Student: The site centres on a tyrosine in a target helix, ringed by antibody side chains. The target is a GIY-YIG domain-containing protein from Candidatus Yanofskybacteria, and the binder is an antibody Fv.

Target: MYFVYIIQYSETKQIYIGSTNNLRHRLIEHNSHNTKSTHRTSGEWSLRYAEIYIDKQNALDREYKLKYHGSAKQKLLKRIEKSLL

Starting binder: VH: QVQLVQSGGEVKKPGASVKVSCKASGYTLLDVHISWVRQAPGQGLEWMGWIELHNKVRKYAQKVQGRVSMTIDTHTSTANMELRSLRSDDTAVYYCAKLEIVMGLYGWYIKEYVWGQGTTVTVSS VL: DVVMTQSPLSLPVTLGQPASISCRSSQSLDYSGSYSGLSWFQQRPGQSPRRLIYKASTRDSGVPDRFSGSGSGTDFTLKISRVEAEDVGVYYCMQDYDVPFTFGGGTKVEIK

Computed backbone of the complex, before any changes:
């Protein structure tokens, strides 16, 4: 299974969109980079949304669309606005 | 300052292929896309597609889908666009452009947009 | 694909006078709470295009302050406050909001 996900940083509210076959591991990785930096941060990435695809290419195509199609991103963010910080 | 230098002009017959090269004279190691845009004589600009430097992901405009291939050789800092099965309406100046993308909080934008000098491709019988 | 419509197609201007070019998109180009994915390019006769404005209203590096962009949603404007001889050329809007990127048809600026 492949996940297309949205995470959000608690301090800045910055959004990141990605894809993975292991969502738990990927979230740990995102937060590990914050703690290894010499620039200290007080925030944490949290999962806000995910879509599941059986086919890897379907997930990659969806991730690309959300990354490079502002209309698709804005529609999704509006639909899930109560799930965002 | 980054410069883009394109290959020289070409004359081709219908049915042939053309490869236009685009060489960066600086580093393009960031989140960079190489975009290809063409302009038929006396006409406006038409986006043909792009290729992302890091992961080689490509997107082509529907009009040229199936006839175009875009590649990047990072060793030589050279992007190539090949257009196959040429027709007379493919006669145009072909531009490459280097796009530096920045991902913002709610969207993305192109921070830097640098054009090559253009390559004239003439398709005639 | 997002359709970009420019007007006018031809714009004869007197040196030192203002010029205004309009661009309309078939859908909103706005990122909520932020900027719009709309750029303006200048192509002087015989030259490659160069970008003047991005994010609808941000001047690119080295672009004179007589060039300004404005607008949001589907309606955008490029203004030249005082036209100079070197401003002759064709001006294009481009949306960089949805791939594939699409250009307006162009506006030819000429000195009358």
């Amino acid at each position: 299974m492949y996940f297309v996900y949205i995470i959000q940083y608690s301090e800045t509210k910055q959004i990141y969109i990605g894809s993975t076959n292991n969502l738990r591991h990927r979230l740990i990785e995102h937060n590990s980079h914050n703690t290894k930096s010499t620039h200290r941060t007080s925030g944490e990435w949290s999962l806000r949304y995910a879509e599941i695809y059986i086919d890897k290419q379907n997930a990659l195509d969806r991730e690309y669309k959300l990354k490079y199609h502002g209309s698709a991103k804005q529609k999704l963010l509006k639909r899930i606005e109560k799930s965002l910080l | 300052q980054v410069q883009l230098v394109q290959s020289g002009g070409e004359v081709k017959k219908p049915g042939a292929s053309v490869k236009v090269s685009c060489k960066a004279s600086g580093y393009t190691l960031l989140d960079v896309h190489i975009s290809w845009v063409r302009q038929a004589p006396g006409q406006g600009l038409e986006w043909m597609g792009w290729i992302e430097l890091h992961n080689k992901v490509r997107k082509y405009a529907q009009k040229v889908q199936g006839r175009v291939s875009m590649t990047i050789d990072t060793h030589t800092s050279t992007a190539n666009m090949e257009l196959r099965s040429l027709r007379s309406d493919d006669t145009a100046v072909y531009y490459c452009a280097k796009l530096e993308i920045v991902m913002g909080l709610y969207g993305w934008y192109i921070k830097e947009y640098v054009w090559g000098q253009g390559t004239t491709v003439t398709v005639s019988s | 694909d997002v359709v970009m419509t420019q007007s006018p197609l031809s714009l004869p201007v007197t040196l030192g006078q203002p010029a205004s070019i309009s661009c309309r998109s078939s859908q909103s180009l706005d990122y909520s709470g932020s900027y719009s994915g709309l750029s303006w390019f200048q192509q002087r006769p015989g030259q490659s295009p160069r970008r003047l404005i991005y994010k609808a209203s941000t001047r690119d590096s080295g672009v004179p302050d007589r060039f300004s962009g404005s607008g949001s949603g589907t309606d955008f404007t490029l203004k030249i406050s005082r036209v100079e001889a070197e401003d002759v050329g064709v001006y294009y809007c481009m949306q960089d909001y949805d791939v594939p990127f699409t250009f307006g048809g162009g506006t030819k600026v000429e000195i009358k």

Tutor: That is Tyr68. Numbering is sequential along each chain. HC and LC mark the binder's heavy and light chains, and unmarked residues are the target's. All structures and outcomes here are computed predictions, untested by experiment.

Student: LC Val99, in CDR-L3, hydrogen-bonds through its backbone to Tyr68 and His69. Any binding benefit from LC V99L?

Tutor: Yes, a large predicted benefit. Leucine lies against Tyr64 and Tyr68, its longer reach probably covering more aromatic surface. This becomes the parent sequence, against which mutants are judged.

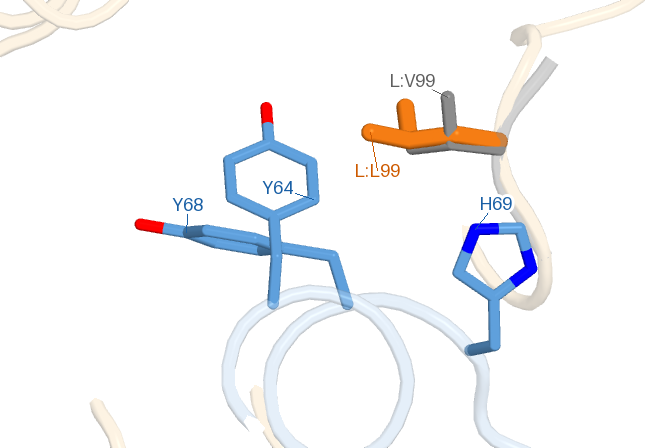
LC V99L near Tyr64, Tyr68 and His69, with the old side chain gray, the new one orange and target residues blue. Dashes in these pictures mark polar contacts in a single prediction; only those that persist from model to model count as bonds in the text.

Student: HC Ile101, in CDR-H3, grazes Tyr68, and LC Leu99 rests against both tyrosines. After HC I101L with LC L99F, does the binder bind more or less avidly?

Tutor: Far less avidly, the model suggests. No reliable pose emerges, so contacts cannot explain why, and neither replacement can be singled out.

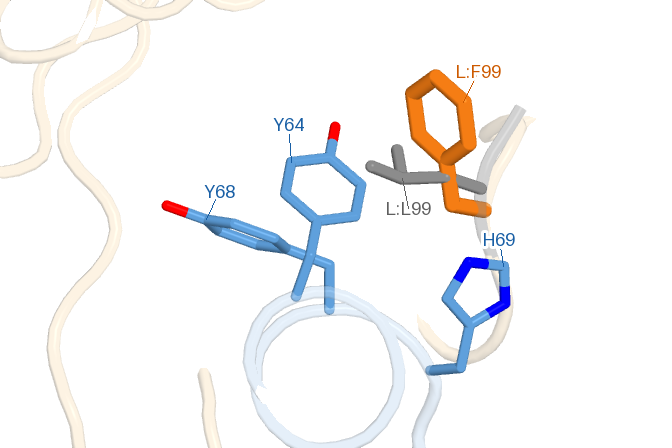
LC L99F near Tyr64, Tyr68 and His69.

Student: Classify LC L99H, replacing that same leucine, as affinity-enhancing, affinity-reducing or neutral.

Tutor: Affinity-reducing, by prediction. Histidine hydrogen-bonds to Tyr64 and the Tyr68 backbone and still touches Tyr68, but HC Met103 loses Tyr68. Polar bonding apparently cannot replace the lost nonpolar contact.

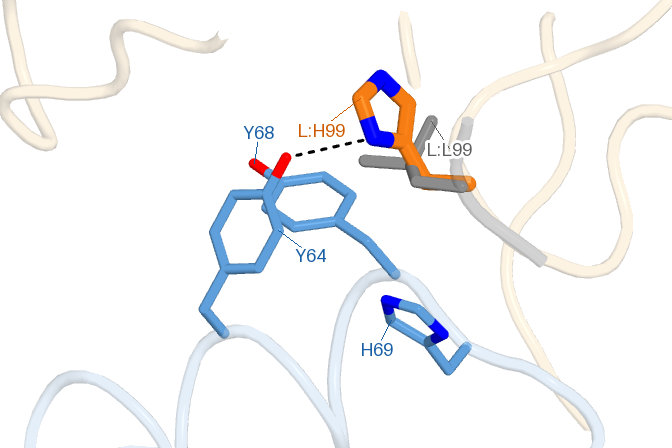
LC L99H near Tyr64, Tyr68 and His69.

Student: HC Leu105, in CDR-H3, leans on Gln14 in a target loop. Any benefit from HC L105I?

Tutor: No predicted benefit, no harm. Isoleucine keeps that contact, plausibly because it is similar in size and equally nonpolar. The parent sequence stays.

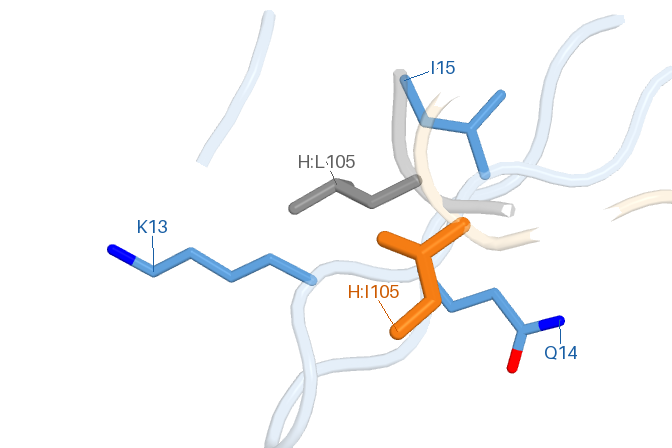
HC L105I near Lys13, Gln14 and Ile15.

Student: HC Met103 lies against Lys67 and Tyr68, while HC Gly104 has no lasting contact. After HC M103Q with HC G104D, is binding tighter or weaker?

Tutor: Predicted tighter, and both enter the parent sequence. The glutamine touches Lys67 and hydrogen-bonds to its backbone, to Lys73 and, through its own backbone, to Gln14. The backbones of HC Asp104 and HC Gly107 bond to Lys73, although HC Trp108 loses its bond to Lys67. Polar groups probably suit this lysine-rich patch, but the credit cannot be divided.

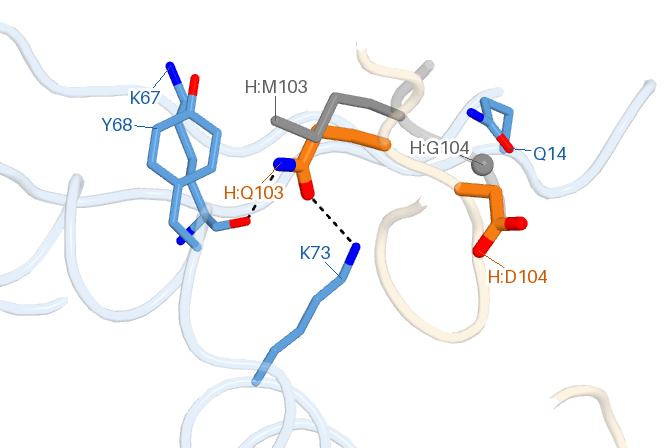
HC M103Q and HC G104D near Gln14, Lys67, Tyr68 and Lys73.

Student: HC Glu100 has no steady contact, and LC Tyr31, in CDR-L1, covers Gly70. How would you classify HC E100A with LC Y31Q?

Tutor: Predicted affinity-reducing. Alanine makes no steady contact either, glutamine only brushes Gly70 and Gln74, and LC Asp30 loses its bond to Gln74. A flat ring may cover glycine better, though the heavy-chain replacement could also matter.

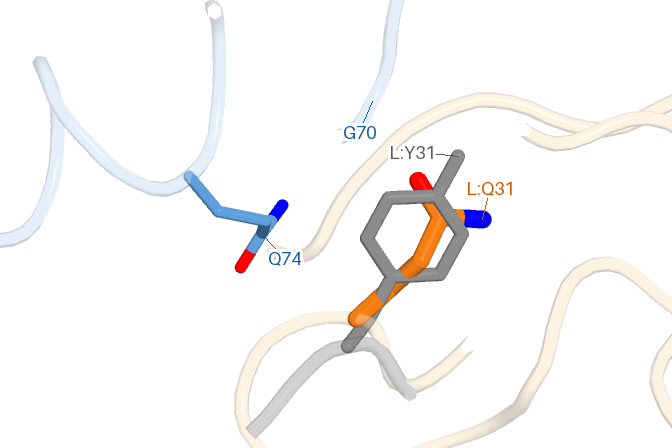
LC Y31Q near Gly70 and Gln74.

Student: HC Leu105 now bonds to Gln14 through its backbone. Does HC L105V help?

Tutor: Neither help nor harm is predicted, so leucine stays. Valine only skims Lys13, Ile15 and Leu77, suggesting that the position contributes little in this setting.

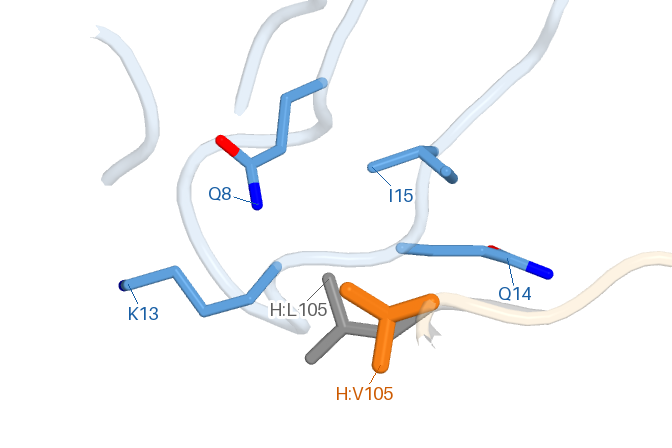
HC L105V near Gln8, Lys13, Gln14 and Ile15.

Student: The HC Gly107 backbone bonds to Lys73. After HC G107P, is binding more or less avid?

Tutor: Much less avid, as modelled. Proline makes no stable contact. HC Tyr106 gains contacts, but the bonds from HC Gln103 to Lys67 and HC Asp104 to Lys73 disappear. Proline's rigid ring probably forbids a loop shape that glycine allows.

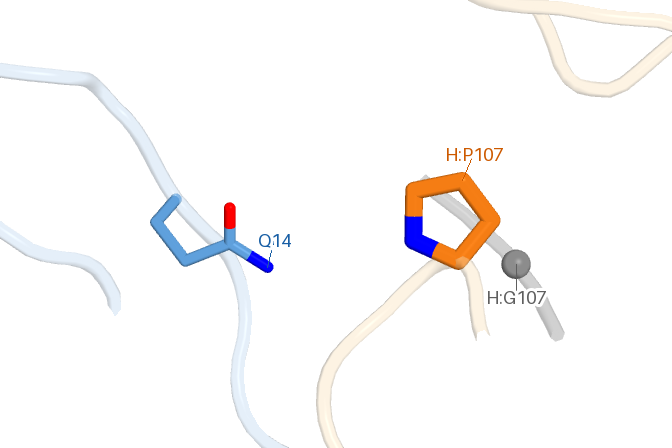
HC G107P near Gln14, with the old binder laid onto the new pose.

Student: HC Leu105 bonds to Gln14, while LC Leu99 touches both tyrosines and bonds to the Tyr68 backbone. Classify HC L105I with LC L99V.

Tutor: Predicted affinity-enhancing, and both join the parent sequence. The isoleucine pairs backbones with Lys13 and nestles against Lys13 and Leu84. Valine keeps the Tyr68 contacts but not Tyr64. HC Gln103 pairs backbones with strand residue Ile15, and HC Glu52 forms a salt bridge with Lys67.

Earlier, this isoleucine was neutral and leucine outdid valine, so context evidently matters. A resettled CDR-H3 may explain the gain, but neither replacement is tested alone in this background.

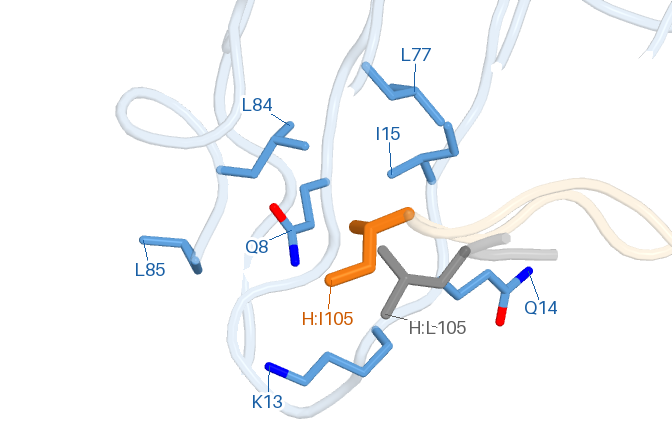
HC L105I near Lys13, Gln14, Ile15 and Leu84.

Student: LC Tyr97, in CDR-L3, lies over Gly70 and Ser71 and hydrogen-bonds to both backbones and to Gln74. Any benefit from LC Y97G?

Tutor: None. It's a predicted liability. Glycine holds no contact, HC Trp50 loses its bond to Tyr64, and HC Glu52 nears the like-charged Glu63. The tyrosine probably steadies the wider interface.

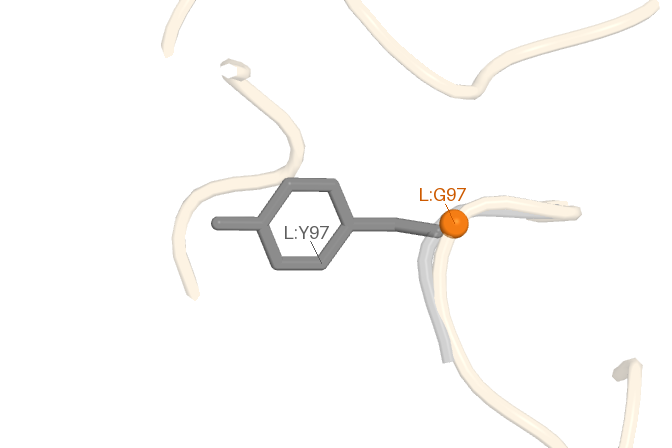
LC Y97G, with the old binder laid onto the new pose and no target residue close enough to draw.

Student: LC Tyr31 covers Gly70 and Gln74, near that same LC Tyr97. After LC Y31W with LC Y97I, does the binder hold more or less avidly?

Tutor: Less avidly, the prediction says. The pose shifts, tryptophan scarcely reaches Gly70, and isoleucine has no steady partner. Nonpolar bulk seems a poor substitute for the tyrosines' fit, though their separate roles are unresolved.

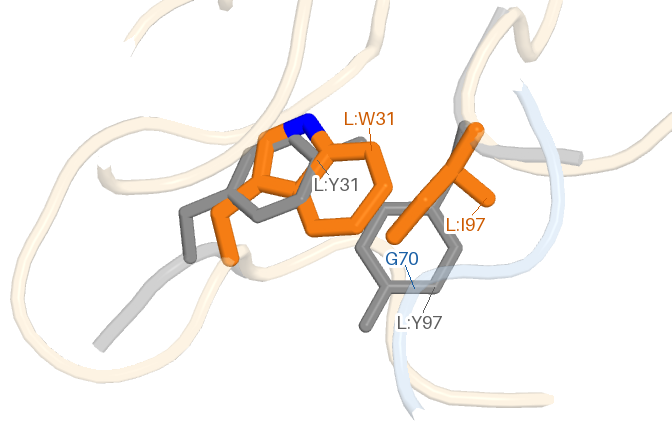
LC Y97I and LC Y31W near Gly70, with the old binder laid onto the new pose.

Student: LC Asp30 and LC Ser32 both bond to Gln74 through their backbones. Where does LC D30E with LC S32D fall?

Tutor: Predicted neutral, so the parent sequence stands. Both bonds survive, as backbone bonds often do. LC Asp32 adds a salt bridge with Lys78, perhaps too exposed to water to be worth much.

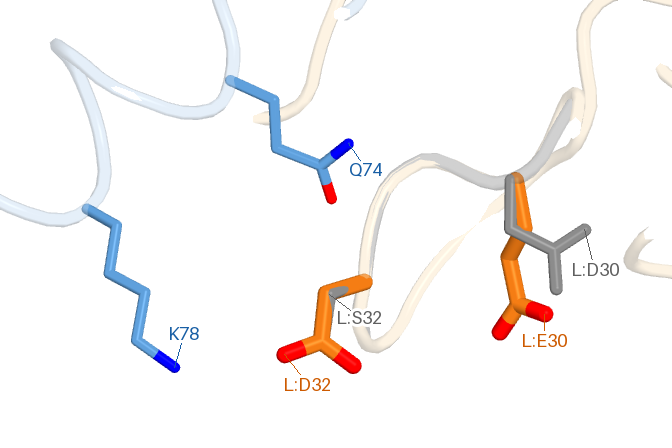
LC S32D and LC D30E near Gln74 and Lys78.

Student: HC Tyr106 brushes Lys13 and Leu77, and LC Tyr97 still contacts Gly70, Ser71 and Gln74. Any gain from HC Y106D with LC Y97S?

Tutor: None. It's a large predicted liability. The aspartate forms a salt bridge with Lys13, but serine loses the tyrosine's contacts, the pose moves, and HC His33 no longer rests against Tyr68. Losing LC Tyr97 probably contributes, as before, though the aspartate may add to the cost.

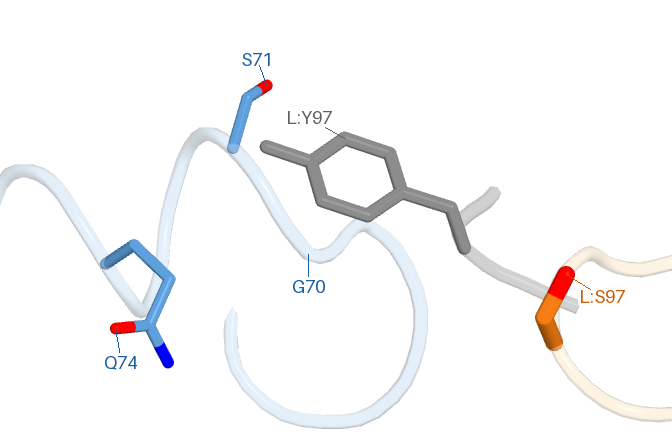
LC Y97S near Gly70, Ser71 and Gln74.

Student: HC Gln103 touches Ile15 and Lys67 and bonds to both and to Lys73. HC Asp104 makes only glancing contacts nearby. After HC Q103W with HC D104L, is binding stronger or weaker?

Tutor: Far weaker, by prediction. Tryptophan lies against Lys67 and Tyr68 with a backbone bond to Gln14, while leucine merely grazes Ile15. The Lys67 salt bridge goes, as does the hold of HC Ile105 on Lys13 and Leu84. Together, these hydrophobic residues seem to dismantle the polar network.

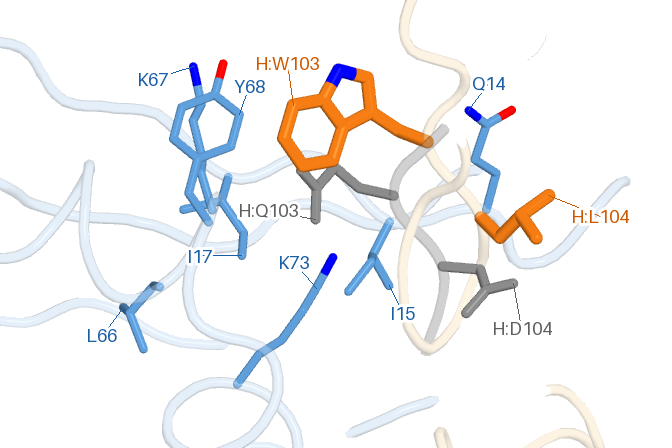
HC Q103W and HC D104L near Gln14, Ile15, Lys67, Tyr68 and Lys73.

Student: HC Lys59, in CDR-H2, rests against Tyr64, and HC Ile105 holds Lys13 and Leu84. Classify HC K59Y with HC I105F.

Tutor: Strongly affinity-reducing in the model. The tyrosine keeps Tyr64 and the phenylalanine keeps Leu84, but the backbone pairings with Lys13 and Ile15 vanish, along with the Lys67 salt bridge. Phenylalanine may be too bulky there, although either replacement could be responsible.

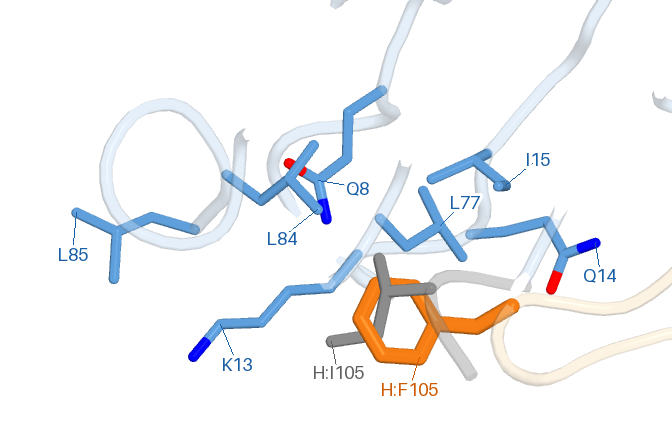
HC I105F near Lys13, Gln14, Ile15 and Leu84.

Student: HC Tyr106 touches Lys13 and Leu77 only lightly. Any benefit from HC Y106N alone?

Tutor: None. A loss is predicted. Asparagine just skims Gln74, and the pairings of HC Gln103 with Ile15 and HC Ile105 with Lys13 are lost. The tyrosine may help shape the loop despite its faint contacts.

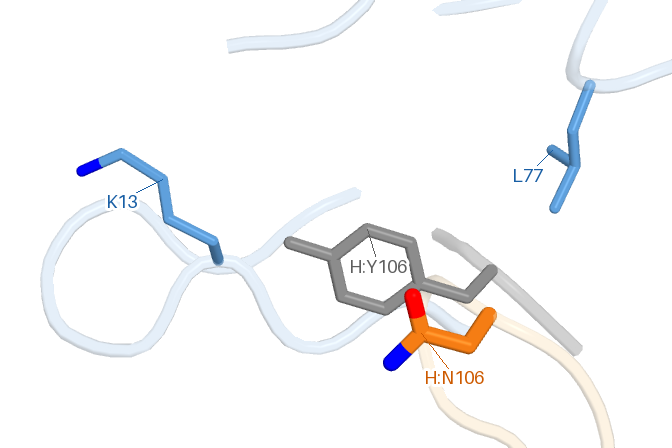
HC Y106N near Lys13 and Leu77.

Student: Which design comes out best overall?

Tutor: The one carrying HC M103Q, HC G104D and HC L105I, with LC Val99 restored. It is predicted to bind far better than the start, with a confidently modelled interface.

Its sequence: VH: QVQLVQSGGEVKKPGASVKVSCKASGYTLLDVHISWVRQAPGQGLEWMGWIELHNKVRKYAQKVQGRVSMTIDTHTSTANMELRSLRSDDTAVYYCAKLEIVQDIYGWYIKEYVWGQGTTVTVSS VL: DVVMTQSPLSLPVTLGQPASISCRSSQSLDYSGSYSGLSWFQQRPGQSPRRLIYKASTRDSGVPDRFSGSGSGTDFTLKISRVEAEDVGVYYCMQDYDVPFTFGGGTKVEIK

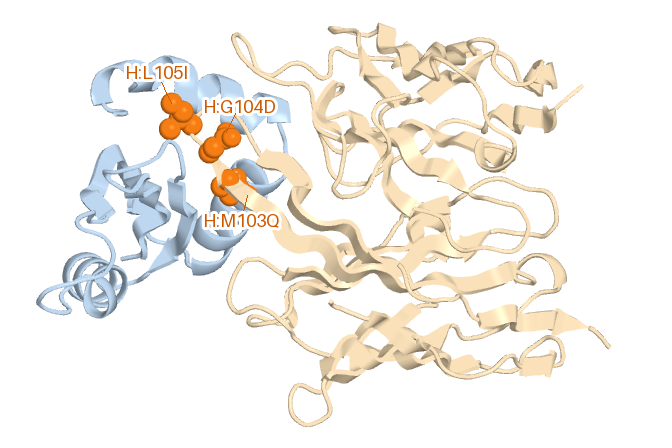
The whole final complex, with the target pale blue, the binder pale orange and side chains that differ from the start as orange spheres.

Student: So what does this target want from a binder?

Tutor: The predictions favor enclosing Tyr68 with the rings of HC His33, HC Trp50 and HC Trp108, plus an aliphatic residue at LC 99, valine or leucine depending on context. Around Gly70, Ser71 and Gln74, they favor tyrosines at LC 31 and especially LC 97.

In CDR-H3, they favor the polar pair HC Gln103 and HC Asp104 near Lys67 and Lys73, a medium-sized aliphatic residue at HC 105 beside Lys13 and Leu84, tyrosine at HC 106 and flexible glycine at HC 107. They argue against stiffening that loop, loading HC 103 to 105 with bulky hydrophobic groups, giving up LC Tyr97, or counting on an added salt bridge to improve binding.